# Mutations in a minibinder against shikimate dehydrogenase

The target is shikimate dehydrogenase (NADP(+)) from Pseudomonadota.

Target sequence: MKPASASPDRYAVIGDPVEHSLSPHIHAVFAASAGQRMTYGRERVRAGELAAWIEAFGAGGGRGCNVTLPLKEEALAAVDRVSARARSAGAANTLWRDVAGHWCADNTDGIGLLRDLTVNLGWRIAGSRVLLLGAGGAARGVIGPLLDAGVANIDILNRTPARAQAVVRAFPRAGSRLAVLVPDQSLPAPVDLVLNATSAGLSGALPEWPPGLFSSDRRPRCYDLLYGQKGEVWQTAARAAGALAVSDGLGMLVEQAAAAFWLWRGLWPDTARVLAELRAG

Starting binder sequence: MRFRSAETGRVFSLEELEELYSIDYEAIFSGNFDDDVYEDGDRLFLFAVARSKADPDDLRTYFLPFRVVR

A model of the two together, with the target as the first chain:
């Protein structure tokens, strides 16, 4: 016989691989702190399997999920409603069923980045000149929220400039605030913020900076979307080059989860506690 | 269109949010707030860019999770 209270709402993180995701722990802390009756599991879902999985998950009472590699792009095709943010990013990381039973998708990665930058780190973003390293899905996913946060401009630097140009075309309303910096091009102005959205540091490769990036008169703050050991090479190199400050992406991870929790539960969770816990461990 | 703050539960219009920040700042809100796009209860994120009245080069970004109220 069921207890007097309803069963917990079911959520999950999906991807391939997904075994080492921190999201179940983060959401368990959020749920406990916010008095929410929910579960958050993990399930391996392979490329091409998302549409069938999400239908079965919803039919079984699943309420929402986070989506990781390699499923973020196909998530857009698997749902009924796609937010403008996810459409511009070309990818979604957050899915849920609305009250009518329709699947909805959003992308909270760039929201998470901006919250970490502005709230946790207290870095000035409005009016900042941004150098964005990389032209993949991670780079594309943060551009819309950066523009919304009032950056002065974003220059995209990628080894393949054609890929950076393709990303710029996805944001036609950005105008001159979004441009490509070709390799070996001189910086048009001092850079306030460097964002690393590449995975090059995973191979141990040292970063290649534009000339003059770390001048003594004005030095950027540097943020790596990677965290843990994955980001150590890039972050160490940035400190050695003279960055004004260096951060990893652990705060972005926690804050994108908080944004997803907000979309699902209608409560903004306390992120500071879980972020401090993760940094201690 | 009006908005409910996730943090306080208080309800504001864009004009009231601008006034709240405007004692020492001029606020510029980002986002598309077309009434035809949003429904009551939609959960959104607003970035407010505020420029200091005393120092126009002092710009700040505020993050505001909110819910649409109709």
């Amino acid at each position: 016989m069921k207890p007097a209270s309803a069963s917990p709402d079911r959520y999950a993180v999906i991807g391939d691989p997904v075994e080492h995701s921190l999201s179940p722990h983060i959401h368990a802390v959020f749920a406990a702190s916010a008095g929410q009756r929910m579960t958050y599991g993990r399930e391996r879902v392979r490329a091409g399997e998302l549409a069938a999985w999400i239908e079965a998950f919803g039919a079984g009472g699943g309420r929402g999920c986070n989506v990781t590699l390699p499923l973020k792009e196909e998530a857009l095709a698997a749902v009924d409603r796609v937010s403008a943010r996810a459409r511009s990013a070309g990818a979604a990381n957050t899915l849920w069923r609305d009250v009518a039973g329709h699947w909805c998708a959003d992308n909270t990665d760039g929201i998470g980045l901006l919250r970490d930058l502005t709230v946790n780190l207290g870095w000035r973003i409005a009016g900042s000149r941004v150098l964005l390293l990389g032209a993949g899905g991670a780079a594309r996913g943060v551009i819309g929220p950066l523009l919304d946060a009032g950056v002065a401009n974003i220059d995209i630097l990628n080894r393949t400039p054609a890929r950076a140009q393709a990303v710029v075309r996805a944001f036609p309303r950005a105008g001159s605030r979004l441009a490509v910096l070709v390799p070996d091009q001189s910086l048009p102005a001092p850079v306030d913020l460097v964002l690393n959205a590449t995975s090059a540091g995973l191979s141990g490769a040292l970063p290649e900076w534009p000339p003059g990036l770390f001048s003594s008169d004005r030095r950027p703050r540097c943020y790596d979307l990677l965290y843990g050991q994955k980001g150590e090479v890039w972050q160490t190199a940035a400190r050695a080059a003279g960055a004004l400050a260096v951060s990893d992406g652990l705060g972005m991870l926690v804050e994108q989860a908080a944004a997803a929790f907000w979309l699902w539960r209608g409560l903004w969770p306390d992120t500071a506690r879980v972020l401090a816990e993760l940094r201690a461990g | 269109m009006r908005f409910r703050s996730a943090e306080t539960g208080r309800v504001f219009s864009l004009e009231e949010l601008e006034e709240l920040y405007s004692i020492d700042y001029e606020a510029i809100f980002s986002g598309n707030f077309d009434d035809d796009v949003y429904e009551d209860g939609d959960r959104l994120f607003l970035f407010a860019v505020a420029r200091s009245k005393a120092d126009p080069d002092d710009l700040r970004t505020y993050f505001l999770p909110f819910r649409v109220v109709r």

All structures and binding effects described here are computed predictions, and none has been measured.

## Round 1: Phe66→Met

Phe66→Met gives a large predicted loss against the starting design and is dropped. Binder Phe66, in strand 5, only grazes target Trp262, yet the methionine variant cannot be placed reliably on the target. So light a contact does not explain the loss; the aromatic ring may instead support the binder's own structure.

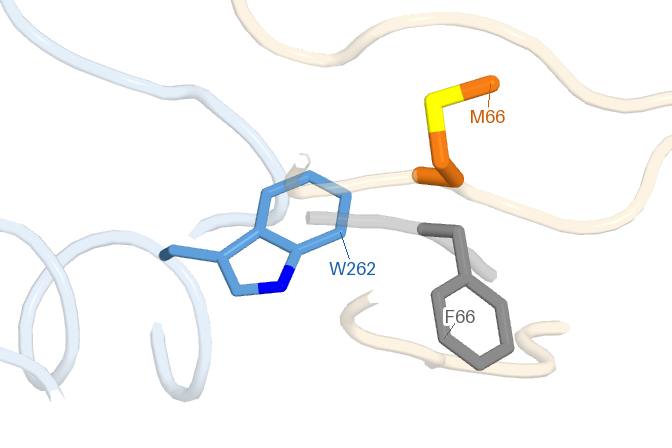
Phe66→Met, with the old side chain in gray, the new one in orange and target Trp262 in blue. In every panel, a dashed line is a polar contact in that particular model; only those that persist from model to model count as bonds in the text.

## Round 2: Ala6→Lys

With Ala6→Lys, the design ranks far lower, so alanine stays. Binder Ala6 lies in a loop against target Trp262, and the lysine variant has no dependable binding mode. A long, charged side chain probably fits poorly where a methyl group meets the indole ring.

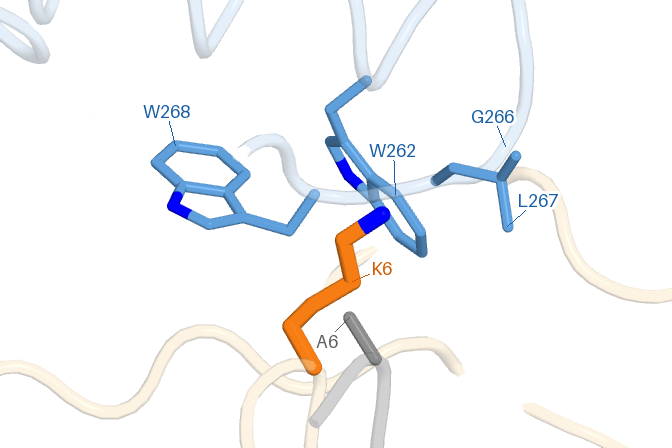
Ala6→Lys, with the variant overlaid on the earlier pose beside target Trp262, Gly266, Leu267 and Trp268.

## Round 3: Tyr25→His

Tyr25→His comes out ahead in the prediction and becomes the best design so far. Neither side chain makes a lasting contact with the target from this position in binder strand 3, so the contacts leave the gain unexplained.

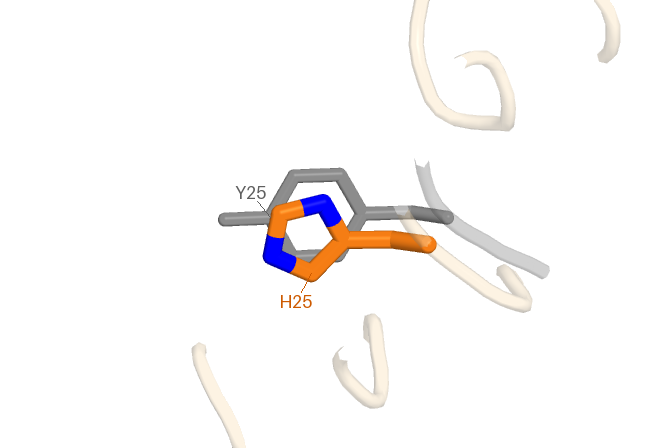
Tyr25→His, with no target residue near enough to draw.

## Round 4: Leu59→Tyr

Predicted affinity falls with Leu59→Tyr, and the mutation is not kept. Leu59, in a binder loop, rests against target Ala126. Tyrosine keeps that contact and also reaches target Arg124 and Gly127. The larger ring thus touches more of the target without improving the design, and the contacts do not reveal what it costs.

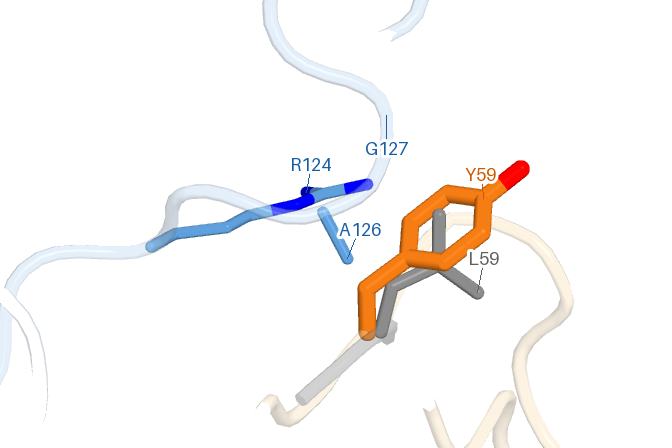
Leu59→Tyr beside target Arg124, Ala126 and Gly127.

## Round 5: Phe66→Met

Phe66→Met, now made in the design carrying His25, again ranks far lower and is discarded. As before, binder Phe66 only brushes target Trp262, and the variant's placement is uncertain. The repeat supports the idea that this phenylalanine has a role beyond direct contact.

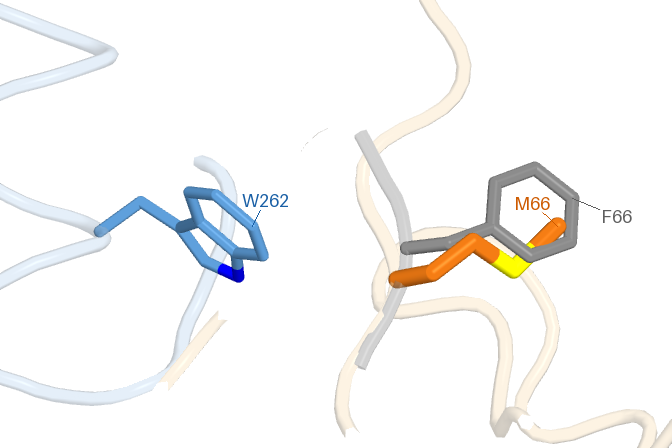
Phe66→Met beside target Trp262.

## Round 6: Arg43→Ile

Arg43→Ile comes out far behind in the prediction, so arginine is retained. From binder strand 4, Arg43 lies against target Trp262, Leu263 and Gly266 and forms a hydrogen bond with the Leu263 backbone. Isoleucine still meets Trp262 and Leu263, and its backbone bonds to target Arg85, but its short, nonpolar side chain neither reaches Gly266 nor donates a hydrogen bond.

The binder also moves. Its Asp34 gains a salt bridge with target Arg173, while its Ser30, Phe45 and Phe47 lose their packing with target Asp148, Leu263 and Ile111, respectively. Arginine plausibly helps fix the binder at the end of this target helix.

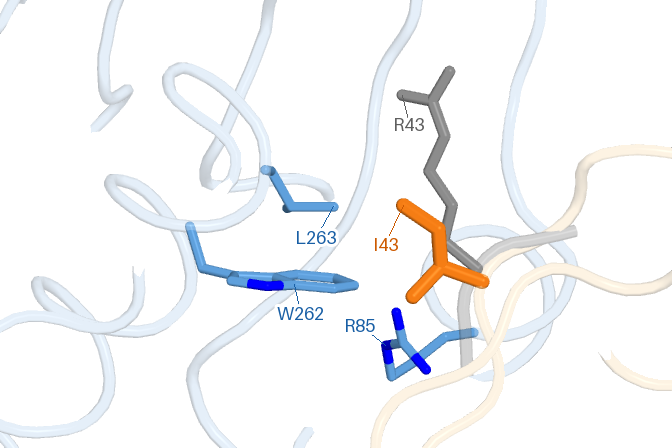
Arg43→Ile, with the old binder overlaid on the new pose beside target Arg85, Trp262 and Leu263.

## Round 7: Glu26→Leu

Glu26→Leu brings a large predicted gain and joins His25 in the best design so far. Neither residue at this position in binder strand 3 holds a steady contact with the target, but the binder settles differently. Its His25 now bonds to the backbone of target Asp148 and lies against Ala149, and its Glu7 meets target Trp268. In exchange, binder Ser30 leaves target Asp148, and binder Arg43 loses its packing with target Leu263.

The benefit appears to be indirect. Leucine may suit the strand better, or removing a negative charge may ease the strand's approach to target Asp148.

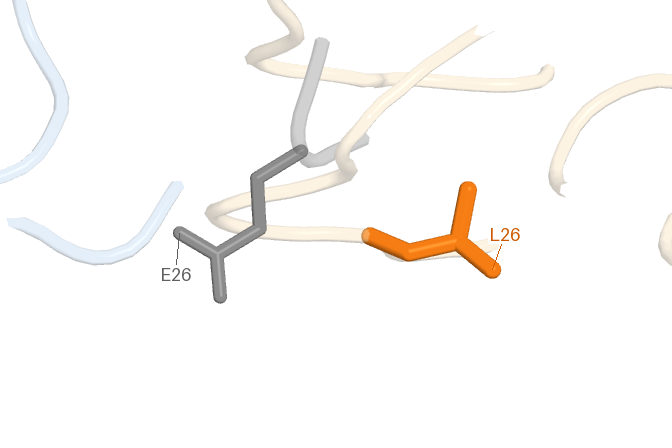
Glu26→Leu, with the old binder overlaid on the new pose and no target residue near enough to draw.

## Round 8: Glu7→Gly

Glu7→Gly leaves predicted affinity about the same and is not adopted. Glu7, in a binder loop, touches target Trp268, whereas glycine has no lasting target contact. This recently gained contact therefore seems to contribute little.

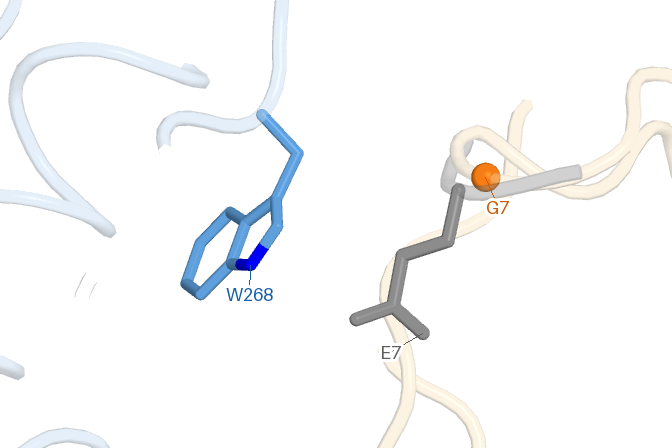
Glu7→Gly beside target Trp268.

## Round 9: Phe29→Leu + Pro65→Ile

Together, Phe29→Leu + Pro65→Ile cause a large predicted loss, and both are dropped. In the best design so far, Phe29 of strand 3 covers a mostly nonpolar target patch formed by Ile111, Leu114, Pro145, Asp148 and Ala149. Binder Pro65, in strand 5, sits against target Trp262 and Trp268.

No reliable complex emerges for the double mutant. Leucine may fill the patch less well, and isoleucine may fit poorly against the tryptophans, but this round cannot separate the effects.

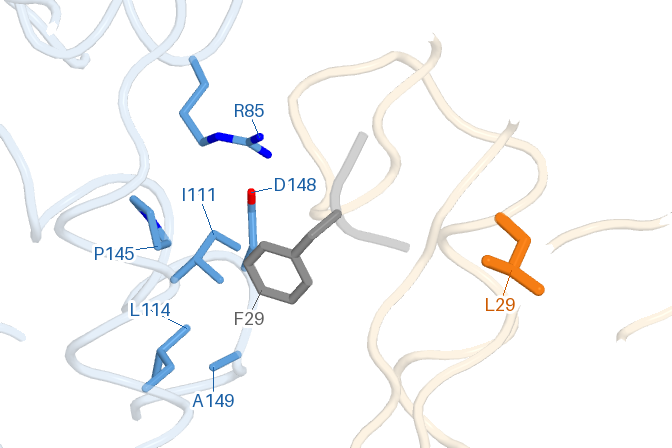
Phe29→Leu, with the variant overlaid on the earlier pose beside target Arg85, Ile111, Leu114, Pro145, Asp148 and Ala149.

## Round 10: Pro65→Leu

Pro65→Leu on its own ranks far lower, and proline remains. Whereas binder Pro65 nestles against target Trp262 and Trp268, the leucine variant finds no well-defined position on the target. Hydrophobicity alone appears insufficient here. Proline's compact ring stacks well on aromatic faces and restricts the backbone, and either property may matter. Losing proline could also account for the previous round, which leaves the effect of Phe29→Leu unknown.

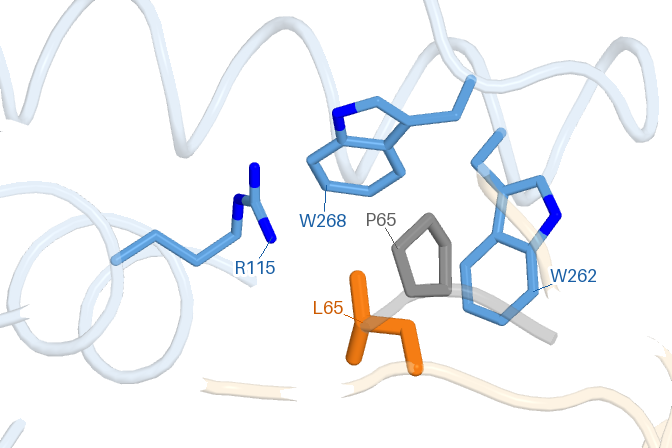
Pro65→Leu beside target Arg115, Trp262 and Trp268.

## Round 11: Ser22→Asp

The prediction is essentially unchanged by Ser22→Asp, which is not carried forward. Neither serine nor aspartate engages the target steadily from this part of binder strand 3, consistent with the added charge having little effect.

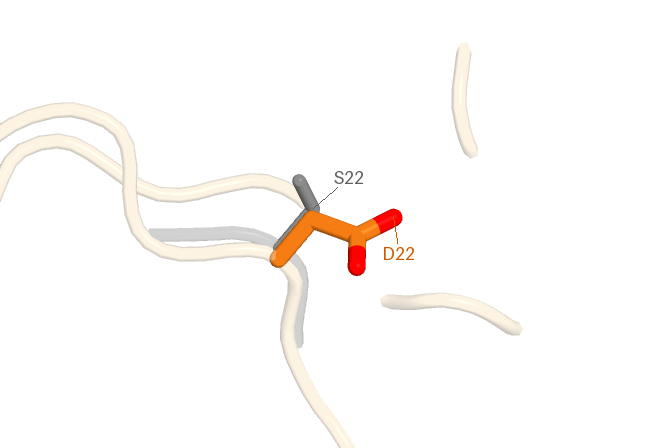
Ser22→Asp, with no target residue near enough to draw.

## Round 12: Phe47→Gln

Phe47→Gln ranks about level with the best design so far, which keeps its phenylalanine. By now, Phe47 in binder strand 4 rests only against target Ala149, and binder Phe29 covers much of its original patch. Glutamine preserves the Ala149 contact and adds a hydrogen bond to that residue's backbone. Binder His25 also gains a bond to the same backbone and a contact with target Ala126. These interactions may offset the loss of the ring.

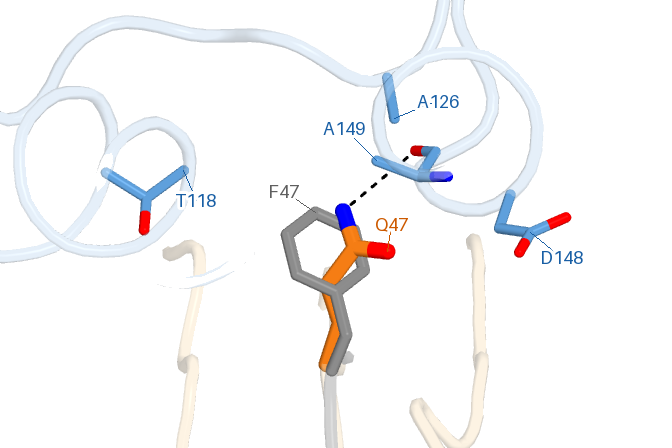
Phe47→Gln beside target Thr118, Ala126, Asp148 and Ala149.

## Round 13: Leu59→Val

Leu59→Val comes out behind in the prediction and is set aside. In the current pose, binder Leu59 just skims target Arg124, and the shorter valine makes no persistent contact. That small difference hardly explains the result; a β-branched residue may suit the binder loop less well.

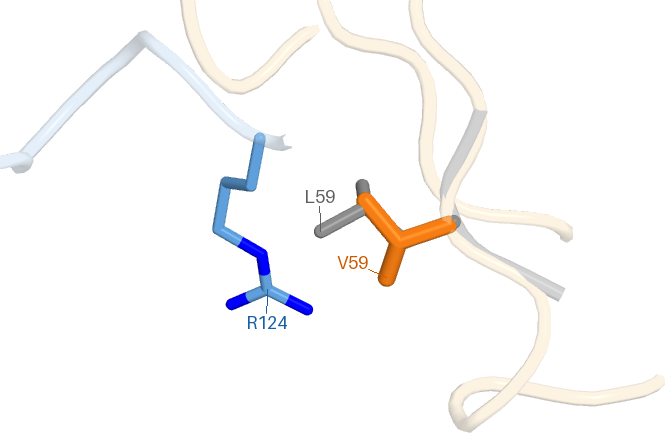
Leu59→Val beside target Arg124.

## Round 14: Glu7→Met + Leu59→Arg

With Glu7→Met + Leu59→Arg, predicted affinity holds roughly steady, and neither mutation is kept. Binder Met7 meets target Trp268 as glutamate does, and binder Arg59 has the same marginal contact with target Arg124 as leucine. Both loop positions may tolerate these long side chains, although opposing effects could be cancelling.

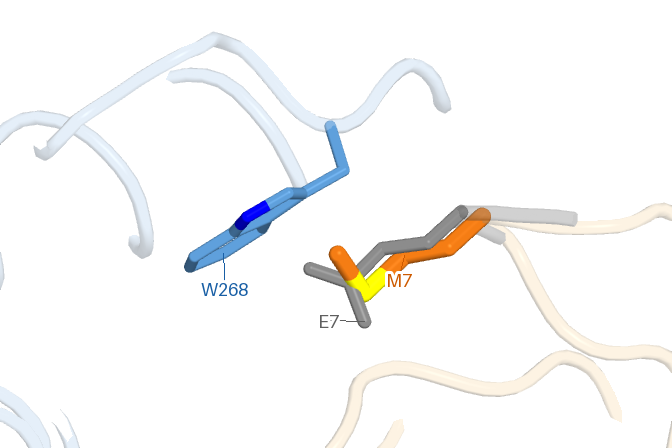
Glu7→Met beside target Trp268.

## Round 15: Asp35→Leu

Predicted affinity falls sharply with Asp35→Leu, so aspartate stays. Asp35, in a binder loop, lightly touches target Ala84, while leucine has no stable target contact and the binder shifts. Binder Glu7 gains a salt bridge with target Arg115, and binder Val37 and Tyr38 reach target Trp96. However, binder His25 loses its hold on target Asp148 and Ala149, and binder Phe29 leaves target Ile111.

Aspartate may support a loop shape that positions strand 3, and the new contacts apparently do not compensate for those lost.

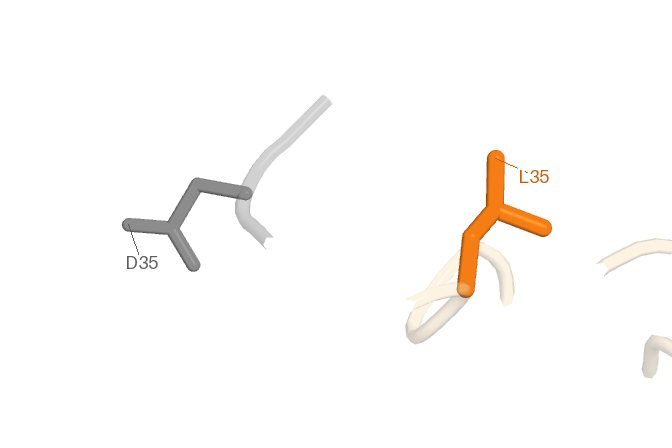
Asp35→Leu, with the old binder overlaid on the new pose and no target residue near enough to draw.

## Round 16: Arg10→Thr + Gly31→Ser

Arg10→Thr + Gly31→Ser ranks higher, and both mutations enter the best design so far. Position 10, in binder strand 2, has no lasting target contact before or after. Gly31, in a binder loop, only grazes target Ser83, Arg85 and Asp106, whereas serine forms a hydrogen bond with Asp106. A small hydroxyl group is a good partner for a carboxylate, making this a plausible source of the gain, but neither mutation is tested alone.

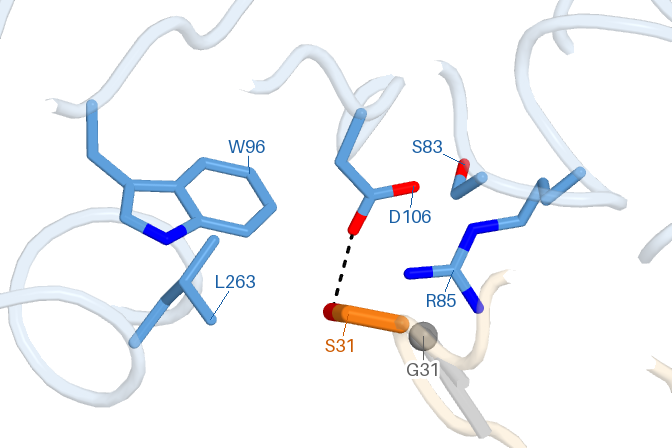
Gly31→Ser beside target Ser83, Arg85, Trp96, Asp106 and Leu263.

## Round 17: Ala27→His + Pro65→Val

A large predicted loss follows Ala27→His + Pro65→Val, and the pair is rejected. In binder strand 3, alanine and histidine alike only brush target Asp148. Binder Val65 replaces proline's packing against target Trp262 and Trp268 with glancing contacts to Trp262 and Gly266.

As the binder moves, its Phe47 and Leu59 regain target Ile111 and Ala126, respectively, but its His25 loses target Ala149 and Gly150 and its Phe29 loses target Leu114. The result agrees with the other proline replacements, though His27 may contribute.

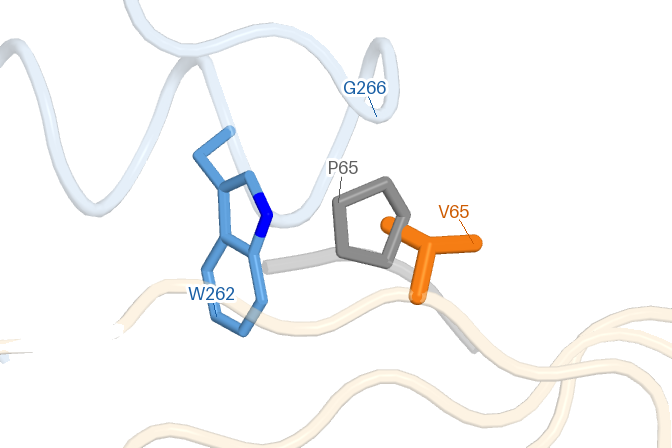
Pro65→Val, with the old binder overlaid on the new pose beside target Trp262 and Gly266.

## Arg10→Thr + Tyr25→His + Glu26→Leu + Gly31→Ser

The best design overall comes from round 16 and carries these four mutations. It ranks far higher than the starting design, and its interface is predicted with confidence.

Final binder sequence: MRFRSAETGTVFSLEELEELYSIDHLAIFSSNFDDDVYEDGDRLFLFAVARSKADPDDLRTYFLPFRVVR

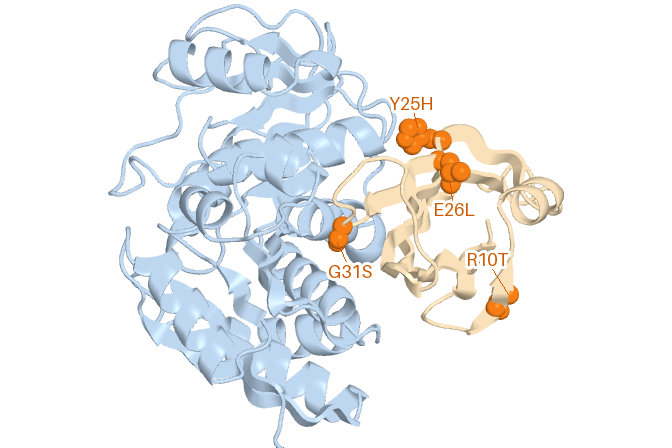
The final complex, with the target in pale blue, the binder in pale orange and the side chains that differ from the start as orange spheres.

The predictions favor a binder that fits closely around target Trp262 and Trp268. This site prefers proline at binder position 65, a small residue such as alanine at 6, and arginine at 43 to bond with the target's Leu263 backbone. Binder Phe45 and Phe63 extend the packing to target Ile111 and Arg115, and binder Arg67 bonds to the backbone of target Gly266, although none of these is tested by mutation.

Elsewhere, the favored design places aromatic Phe29 over target Ile111, Leu114 and Pro145, and Phe33 against target Trp96 and its neighbors; the need for these rings is inferred from contacts alone. Polar binder residues supply hydrogen bonds, His25 to the backbone of target Asp148 and Ser31 to target Asp106. The predictions also favor binder Leu26, Asp35 and Phe66 despite little or no direct contact, while binder positions 7, 22 and 47 tolerate the substitutions tried.

The predictions argue against replacing binder Pro65 or Arg43 with branched aliphatic residues, placing lysine at position 6, or using tyrosine or valine at 59. They also disfavor changes that gain new contacts while pulling binder His25 and Phe29 away from their target partners.